Target, a DUF1465 family protein from Hyphomicrobiales (possibly one domain of it): MASPTSKETASAVTVDFGSRFAESEPFDRIYQEGMRLIEETAAYLDGDGRHESAGLPQLVAVAYATESMRLTTRLMQLASWLLLQRAEKNREMSPEEIRFERGRIDLAELGAGAAIEGAEDLPATLRDLVRRSLRLHERIMRLDGMLRDDTRTVPRPVPSPARERVDRLRDAFGTASE
Starting binder, a minibinder of 70 residues: MIKKLEELADRAKELYEELQDIAEEMKKNDPSAEEIAKLEKEAEPLLEENQQILSDAIEILKEIESEDDS

Backbone model:
Amino acid sequence: MASPTSKETASAVTVDFGSRFAESEPFDRIYQEGMRLIEETAAYLDGDGRHESAGLPQLVAVAYATESMRLTTRLMQLASWLLLQRAEKNREMSPEEIRFERGRIDLAELGAGAAIEGAEDLPATLRDLVRRSLRLHERIMRLDGMLRDDTRTVPRPVPSPARERVDRLRDAFGTASE
Amino acid sequence: MIKKLEELADRAKELYEELQDIAEEMKKNDPSAEEIAKLEKEAEPLLEENQQILSDAIEILKEIESEDDS
């Protein structure tokens, strides 16, 4: 029973998936959507969002700050992922460097997350930006899953100094609260 | 570059985690108006830094875009 069918054709077709995807039209659309979403978010938070948040009830104003920061974190990590794929296209990073940096992005933590009390009363623009960021996140998770299936064994990365400090604080707080 | 953007993302995550403690207090305790006002005041500087993080990220992304413009 040792004969997995001779679908070596399929294997040959997918050999360059990562680099061919970065040059593809679907990648261009996701990349442009991500950049536009970041621009719109920054313009909103620095513009109309300042006025709209000032008029919110205090409970909703805290929810506004919480969701805005969660949105920013999500967008920054998604942008990092998109730039890694673009850096591969431009040959600015080696495949080993790209694999290392992509492994540092924990896409699973960027989803919807915990419900925020008062979020249903947030300004419509902010709610729309959040919704669009979650749709972008979902698309990127699917693409990342396909890329990881092509590279099964990824070595453990060397921790950065900043990441090590964050990890130490997280361990200290986690142990202390339990 | 990518490292600068990752540093901004790490800082944004730190701000979010600090504010999560504030949000959890409001979720758990049904705080008084005085407590809510205090939490809102604690959140203001975090929100200002978050807006700066996005502005800094936009500048990085625009630099990258202009280098790749064909």
């Amino acid at each position: 029973m040792a004969s997995p069918t001779s679908k070596e054709t399929a294997s040959a077709v997918t050999v360059d998936f990562g680099s061919r995807f970065a040059e593809s039209e679907p990648f261009d659309r996701i990349y442009q959507e991500g950049m536009r979403l970041i621009e719109e978010t920054a313009a909103y938070l620095d513009g109309d969002g300042r006025h709209e948040s000032a008029g919110l009830p205090q409970l909703v104003a805290v929810a506004y700050a919480t969701e805005s920061m969660r949105l920013t974190t999500r967008l920054m990590q998604l942008a990092s992922w998109l730039l890694l794929q673009r850096a591969e296209k431009n040959r600015e990073m080696s495949p080993e460097e790209i694999r290392f940096e992509r492994g540092r992005i924990d896409l699973a933590e960027l989803g919807a997350g915990a419900a925020i009390e008062g979020a249903e009363d947030l300004p419509a623009t902010l709610r729309d930006l959040v919704r669009r960021s979650l749709r972008l996140h979902e698309r990127i998770m699917r693409l990342d899953g396909m890329l990881r299936d092509d590279t099964r064994t990824v070595p453990r990365p060397v921790p950065s100094p900043a990441r090590e400090r964050v990890d130490r604080l997280r361990d200290a707080f986690g142990t202390a609260s339990e | 570059m990518i490292k600068k953007l990752e540093e901004l993302a790490d800082r944004a995550k730190e701000l979010y985690e600090e504010l999560q403690d504030i949000a959890e207090e409001m979720k758990k305790n049904d705080p008084s108006a005085e407590e809510i006002a205090k939490l809102e005041k604690e959140a203001e500087p975090l929100l200002e830094e978050n807006q700066q993080i996005l502005s800094d990220a936009i500048e990085i992304l625009k630099e990258i875009e202009s280098e790749d413009d064909s």

The site on the target was built almost entirely from helices. Its middle was greasy: M35, I38, A42, A65, M69, M76, A79 and L83 offered nonpolar surface. Polar and charged residues lay among and around them, including E39, D46, R50, Q58, R70, T72, T73, R86, E101 and R104. The binder met this surface with two helices. From the first, I2, L5, A9, Y16, L19 and M26 made nonpolar contacts; from the second, L46, L47, L54, I58, L61 and I64 did the same. Around them, binder E48 paired with target R50, binder D68 paired with target R86, and binder N50 hydrogen-bonded to target T72.

Everything below, structures and outcomes alike, was computed rather than measured, so any of the binding effects could be wrong. Each mutant was built on the incumbent, the best design at that point, and compared with it.

The first mutant carried E48Q, on the binder's second helix. The edit was likely a wash, by the model's estimate, and the incumbent stayed. E48 had formed a salt bridge with target R50; the neutral Q48 kept no lasting contact with the target. Losing an ion pair at no predicted cost suggests that this one contributed little to binding.

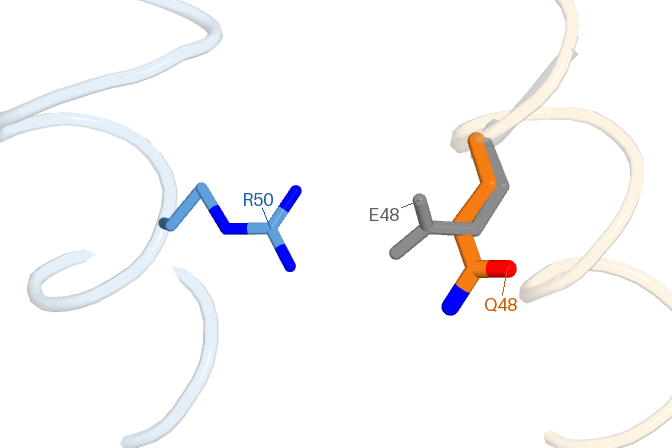
E48Q on the binder, shown with target R50; the old side chain is gray, the new one orange and the target blue. Only one of the repeated predictions is pictured each time, with dashes for its possible hydrogen bonds; the text counts only contacts that most of the models share.

The next mutant was I36Q, near the start of the second helix. Of the two, the incumbent and the I36Q variant, neither was predicted to be the better binder, so I36 was kept. The isoleucine had rested against target Q58, and the glutamine did too. Q58 is itself polar, which may be why it accepted either a greasy or a polar partner.

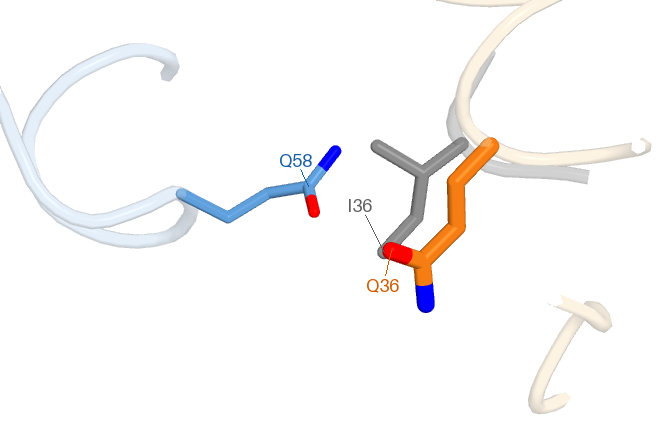
I36Q beside target Q58, with the old binder laid onto the new pose.

N50L, in the middle of the second helix, was predicted to render the binder less potent than the incumbent, and it was dropped. N50 had touched target M69 and T72 and hydrogen-bonded to T72. The model gave no dependable placement for L50, so its contacts could not be compared. Leucine's side chain cannot hydrogen-bond, and the loss of that bond to T72 is a plausible reason for the decline.

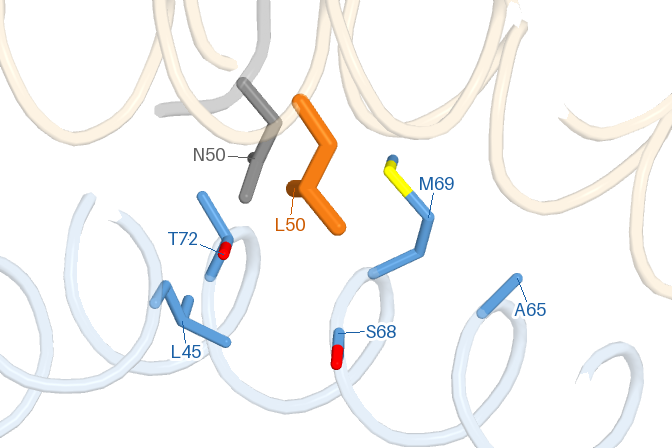
N50L with target L45, A65, S68, M69 and T72.

A9V changed a small residue on the first helix. Against the incumbent, it was predicted to leave the binder essentially unchanged, and A9 stayed. The alanine had sat against target M76; the valine held that contact and added Q77. The extra contact came with no predicted gain, and the contacts do not say why.

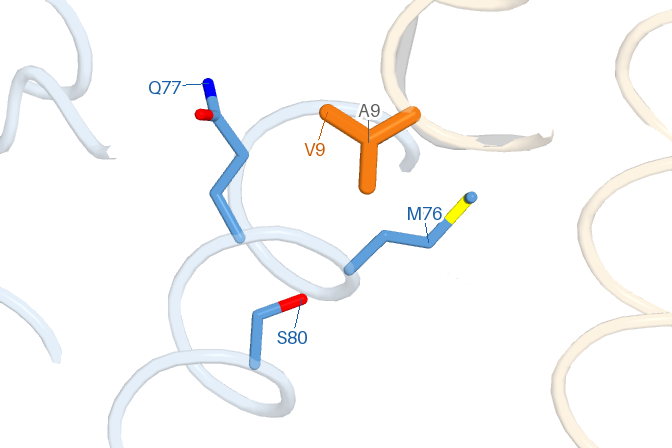
A9V with target M76, Q77 and S80.

I58D, toward the end of the second helix, was likely a setback, according to the prediction, and was not carried forward. I58 had nestled against target I38, E39 and A42. No reliable position was found for D58. An aspartate brings negative charge to a spot that offers two nonpolar residues and the like-charged E39, which probably explains the poorer result.

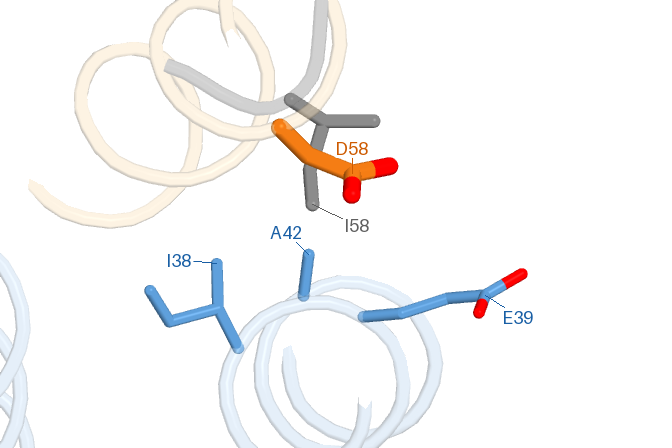
I58D with target I38, E39 and A42.

The following mutant joined A23L, on the first helix, with L61K, on the second. Of the two, the incumbent and the A23L + L61K variant, the better predicted binder was the incumbent. A23 had made only glancing contact with target T66, whereas L61 had been buried among M35, I38 and L83. Neither new side chain could be placed with confidence. A lysine charge among those nonpolar residues is a likely source of trouble, but with two edits made together the blame cannot be assigned from this mutant alone.

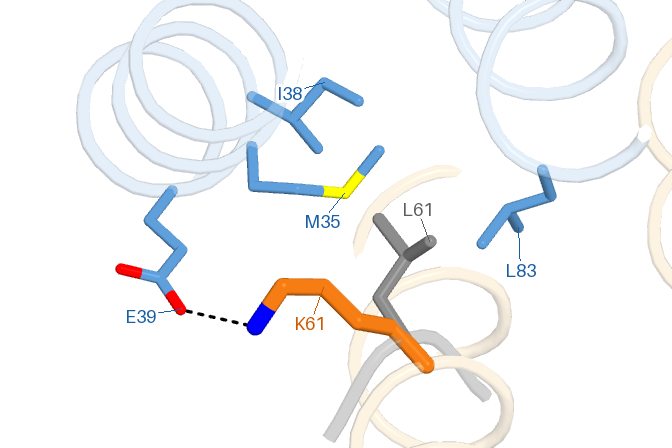
L61K with target M35, I38, E39 and L83.

L61R then tested the same position by itself. It was predicted to render the binder far less potent than the incumbent, which remained in place. The leucine's contacts with target M35, I38 and L83 were again at stake, and the arginine had no trustworthy pose. The plain inference is that a positive charge suits this greasy pocket badly. Because this edit stood alone, the large predicted loss belongs to position 61.

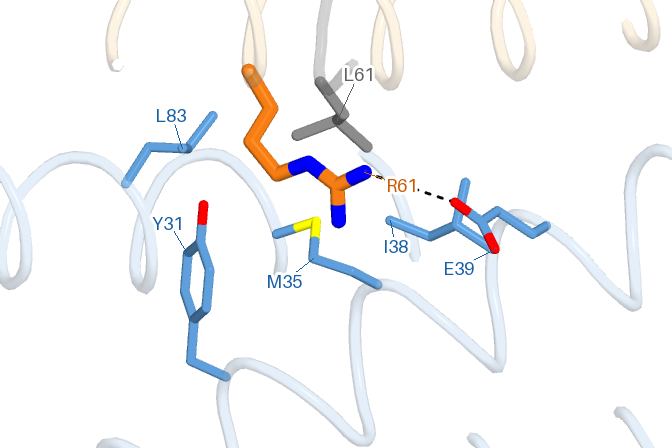
L61R with target Y31, M35, I38, E39 and L83.

I58V returned to position 58 with a modest trim. Against the incumbent, it was predicted to leave a far better binder, and V58 was carried forward. The valine kept I58's contacts with target I38 and E39 but gave up A42. Elsewhere, binder L5 gained target M76 and binder M26 lost V62. Valine stays nonpolar, consistent with the failure of aspartate here, but this small reshuffling of contacts does not account for so large a predicted gain.

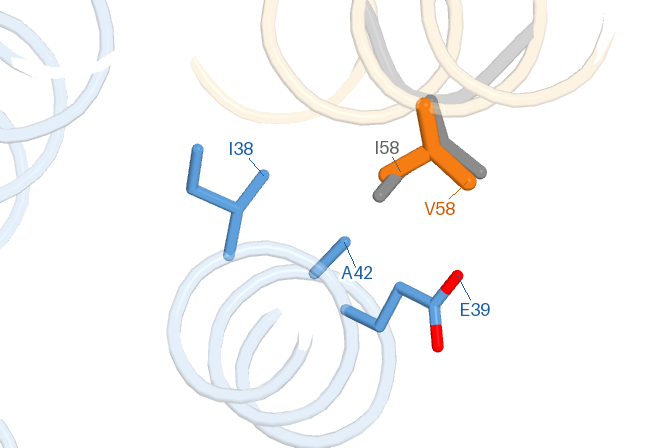
I58V with target I38, E39 and A42.

Y16L, on the first helix, was made on the design carrying V58. The edit was likely a setback, as predicted, so Y16 stayed. Both the tyrosine and the leucine lay against target M69 and R70. Away from the edit, binder M26 regained V62 while L47 lost A65. With the direct contacts so alike, the difference may lie in the aromatic ring and hydroxyl that leucine lacks, though the contacts do not prove it.

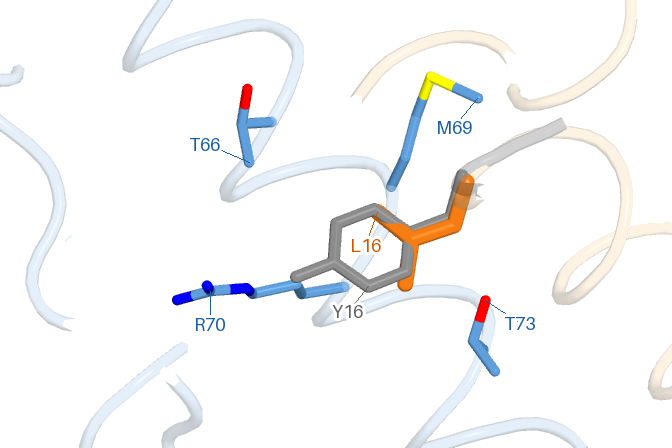
Y16L with target T66, M69, R70 and T73.

L19I, one turn further along the first helix, exchanged two side chains of the same size and polarity. Of the two, the incumbent and the L19I variant, the better predicted binder was the variant, and I19 joined V58 in the incumbent. Both residues touched target A65, T66 and M69. Around them, binder M26 picked up V62 and L47 picked up M69, while E40 let go of A61. The change of shape may have allowed a slightly better fit, but that is only an inference, since the direct contacts were the same.

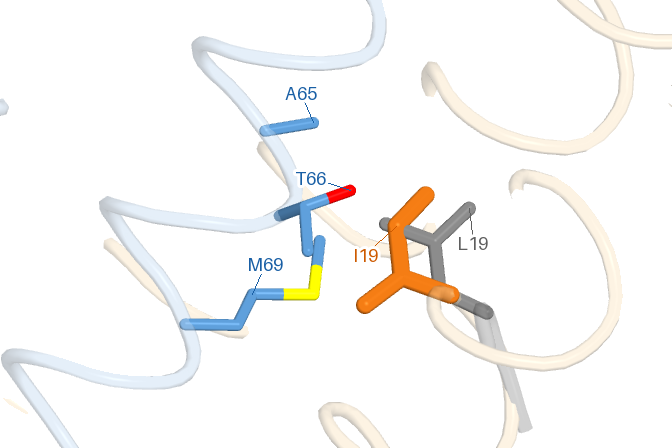
L19I with target A65, T66 and M69.

I64V and E65M came together near the end of the second helix. The pair was predicted to render the binder about as potent as the incumbent, and neither edit was kept. I64 had sat on target L83; V64 reached both L83 and R86. E65 had made only slight contact with Y31, M35 and R86, while M65 settled on M35. Binder L5 also gained S80 and L83. The added nonpolar contact brought no predicted benefit, and the two edits' separate effects remain unknown.

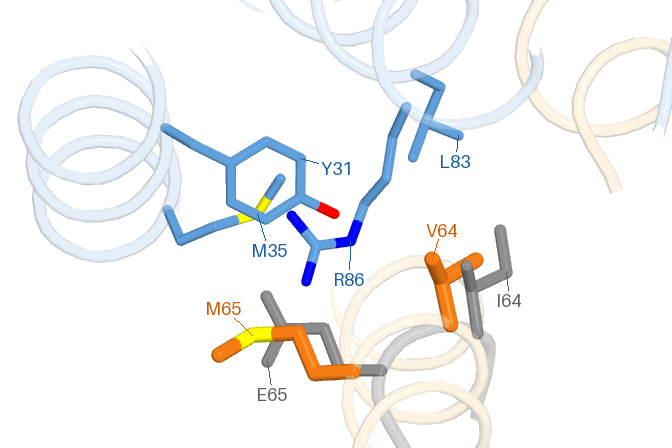
I64V and E65M with target Y31, M35, L83 and R86.

K3Y, close to the start of the first helix, was predicted to leave the binder unchanged against the incumbent, and K3 was retained. The lysine had no lasting contact with the target. The tyrosine lay against target E101, and binder E40 formed a hydrogen bond to Q58. A new contact with a charged residue, made without a charge to pair with it, may be worth little.

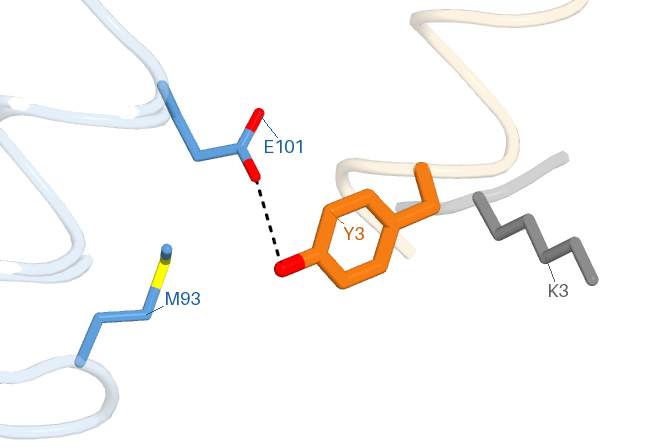
K3Y with target M93 and E101.

Q51R and L61F were tried together on the second helix. The pair was likely an improvement, by prediction, and both edits entered the incumbent alongside V58 and I19. Q51 had touched target L45 and hydrogen-bonded to R50. R51 lay along L45, D46 and R50, gaining a negatively charged neighbor in D46 but also sitting near the like charge of R50. At position 61, leucine's contacts with M35, I38 and L83 were all kept by the phenylalanine, which added Y31 and A79. Binder L5 gained S80 and L83, A12 gained T72, and E40 lost its packing against Q58. The larger aromatic side chain filling a nonpolar pocket is the more natural explanation, yet neither edit was tested alone, so the credit stays shared.

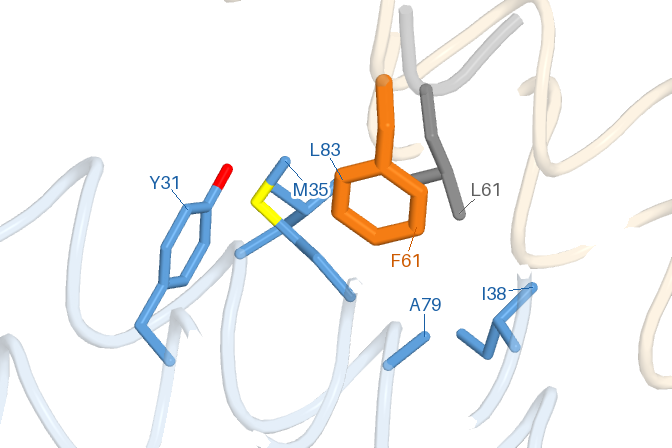
L61F with target Y31, M35, I38, A79 and L83.

I2F and I64V formed the next mutant, one edit near each end of the binder. Of the two, the incumbent and the I2F + I64V variant, neither was predicted to bind better, so both isoleucines stayed. I2 had rested on target L83 and L84; F2 kept L84, dropped L83 and reached S80, M93 and E101. V64 held the same contacts with L83 and R86 as I64 had. Elsewhere, binder E67 came near the like-charged E92. The phenylalanine's wider reach included polar and charged neighbors, which may have limited its value.

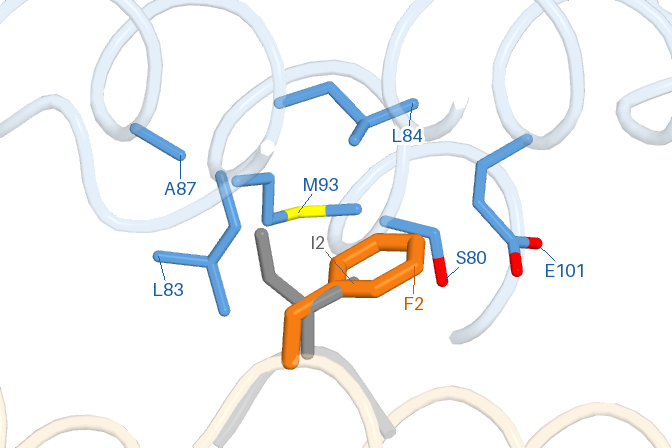
I2F with target S80, L83, L84, A87, M93 and E101.

S55K, on the second helix, was predicted to render the binder equally potent, and S55 was kept. The serine had only brushed target A42. The lysine turned toward D46, lying against it and forming a salt bridge. Opposite charges did meet, but apparently to little effect; such a pair may gain no more than it loses in giving up water.

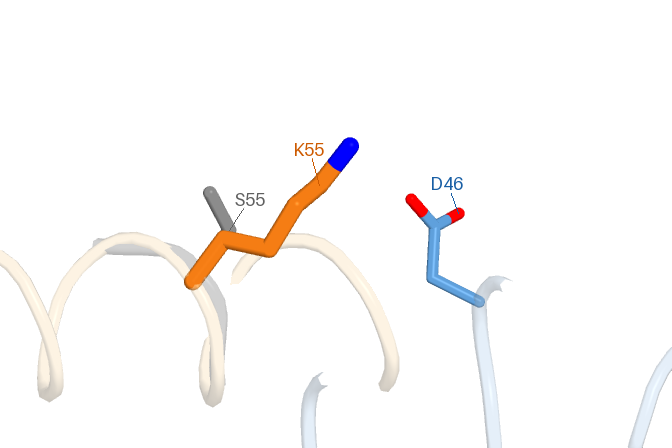
S55K with target D46.

E6K reversed a charge on the first helix. Against the incumbent, it was predicted to leave the binder unchanged, and E6 remained. The glutamate had been close to the like charge of target E101. The lysine formed a salt bridge with E101 but came near the positive R104. One repulsion was exchanged for another, which fits a result with no clear gain.

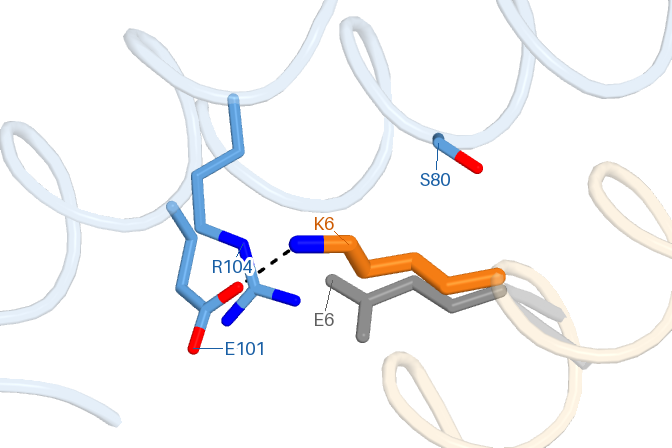
E6K with target S80, E101 and R104.

K13Q, also on the first helix, was likely a wash, in the model's view, and K13 was kept. The lysine had made slight contact with target T73. With glutamine in place, the side chain lay against T73 and the residue's backbone hydrogen-bonded to it. Those added contacts were not matched by any predicted gain, and they do not show why.

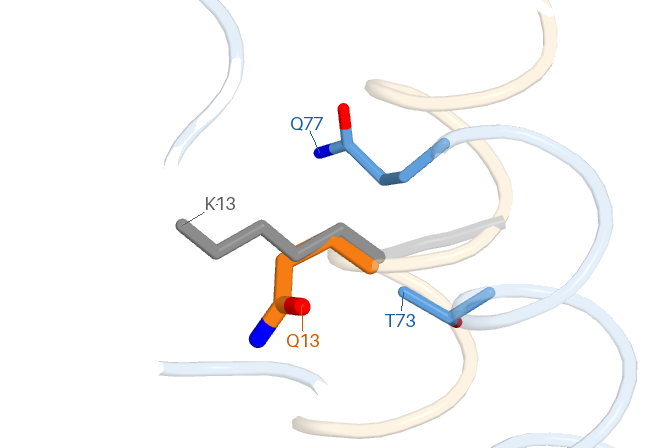
K13Q with target T73 and Q77.

The overall best was therefore the design carrying L19I, Q51R, I58V and L61F, predicted to bind far better than the start: MIKKLEELADRAKELYEEIQDIAEEMKKNDPSAEEIAKLEKEAEPLLEENRQILSDAVEIFKEIESEDDS

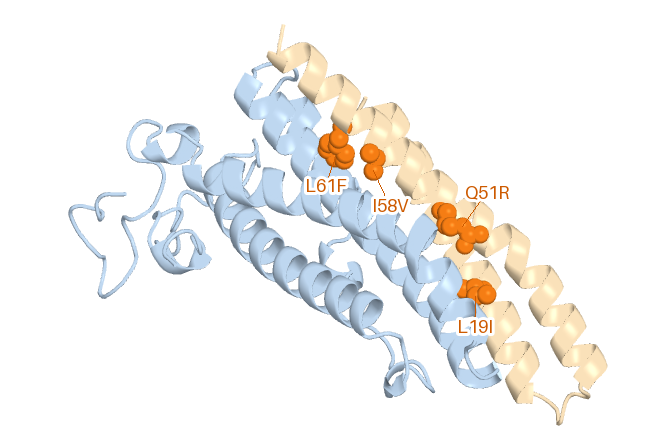
The whole final complex, with the target pale blue, the binder pale orange and the side chains that differ from the start as orange spheres.

What the predictions favored for this target was a nonpolar core with a few well-chosen polar contacts. Position 61 mattered most clearly. It faced target M35, I38 and L83 and called for a greasy side chain: arginine alone was strongly disfavored, lysine did poorly in a pair, and phenylalanine appeared in a favored pair whose credit it shares with Q51R. Position 58, against I38 and E39, also called for a nonpolar residue, with valine well ahead of isoleucine and aspartate unfavorable.

On the first helix, isoleucine was preferred over leucine at position 19, against A65, T66 and M69, and tyrosine over leucine at position 16, against M69 and R70. Not every contact near the core should be greasy, however: asparagine at position 50, hydrogen-bonded to T72, was favored over leucine.

The outer positions were more forgiving. New or lost salt bridges at 6, 48 and 55 made no clear predicted difference, nor did extra contacts at 3, 9 and 13, or glutamine at 36. The paired edits at 2, 64 and 65 were neutral too, though their separate effects were not resolved. The predictions thus favor protecting the nonpolar contacts at 58 and 61, keeping Y16 and N50, and avoiding charge in the greasy pocket. They give little reason to expect that adding contacts or ion pairs at the edge will, by itself, improve binding.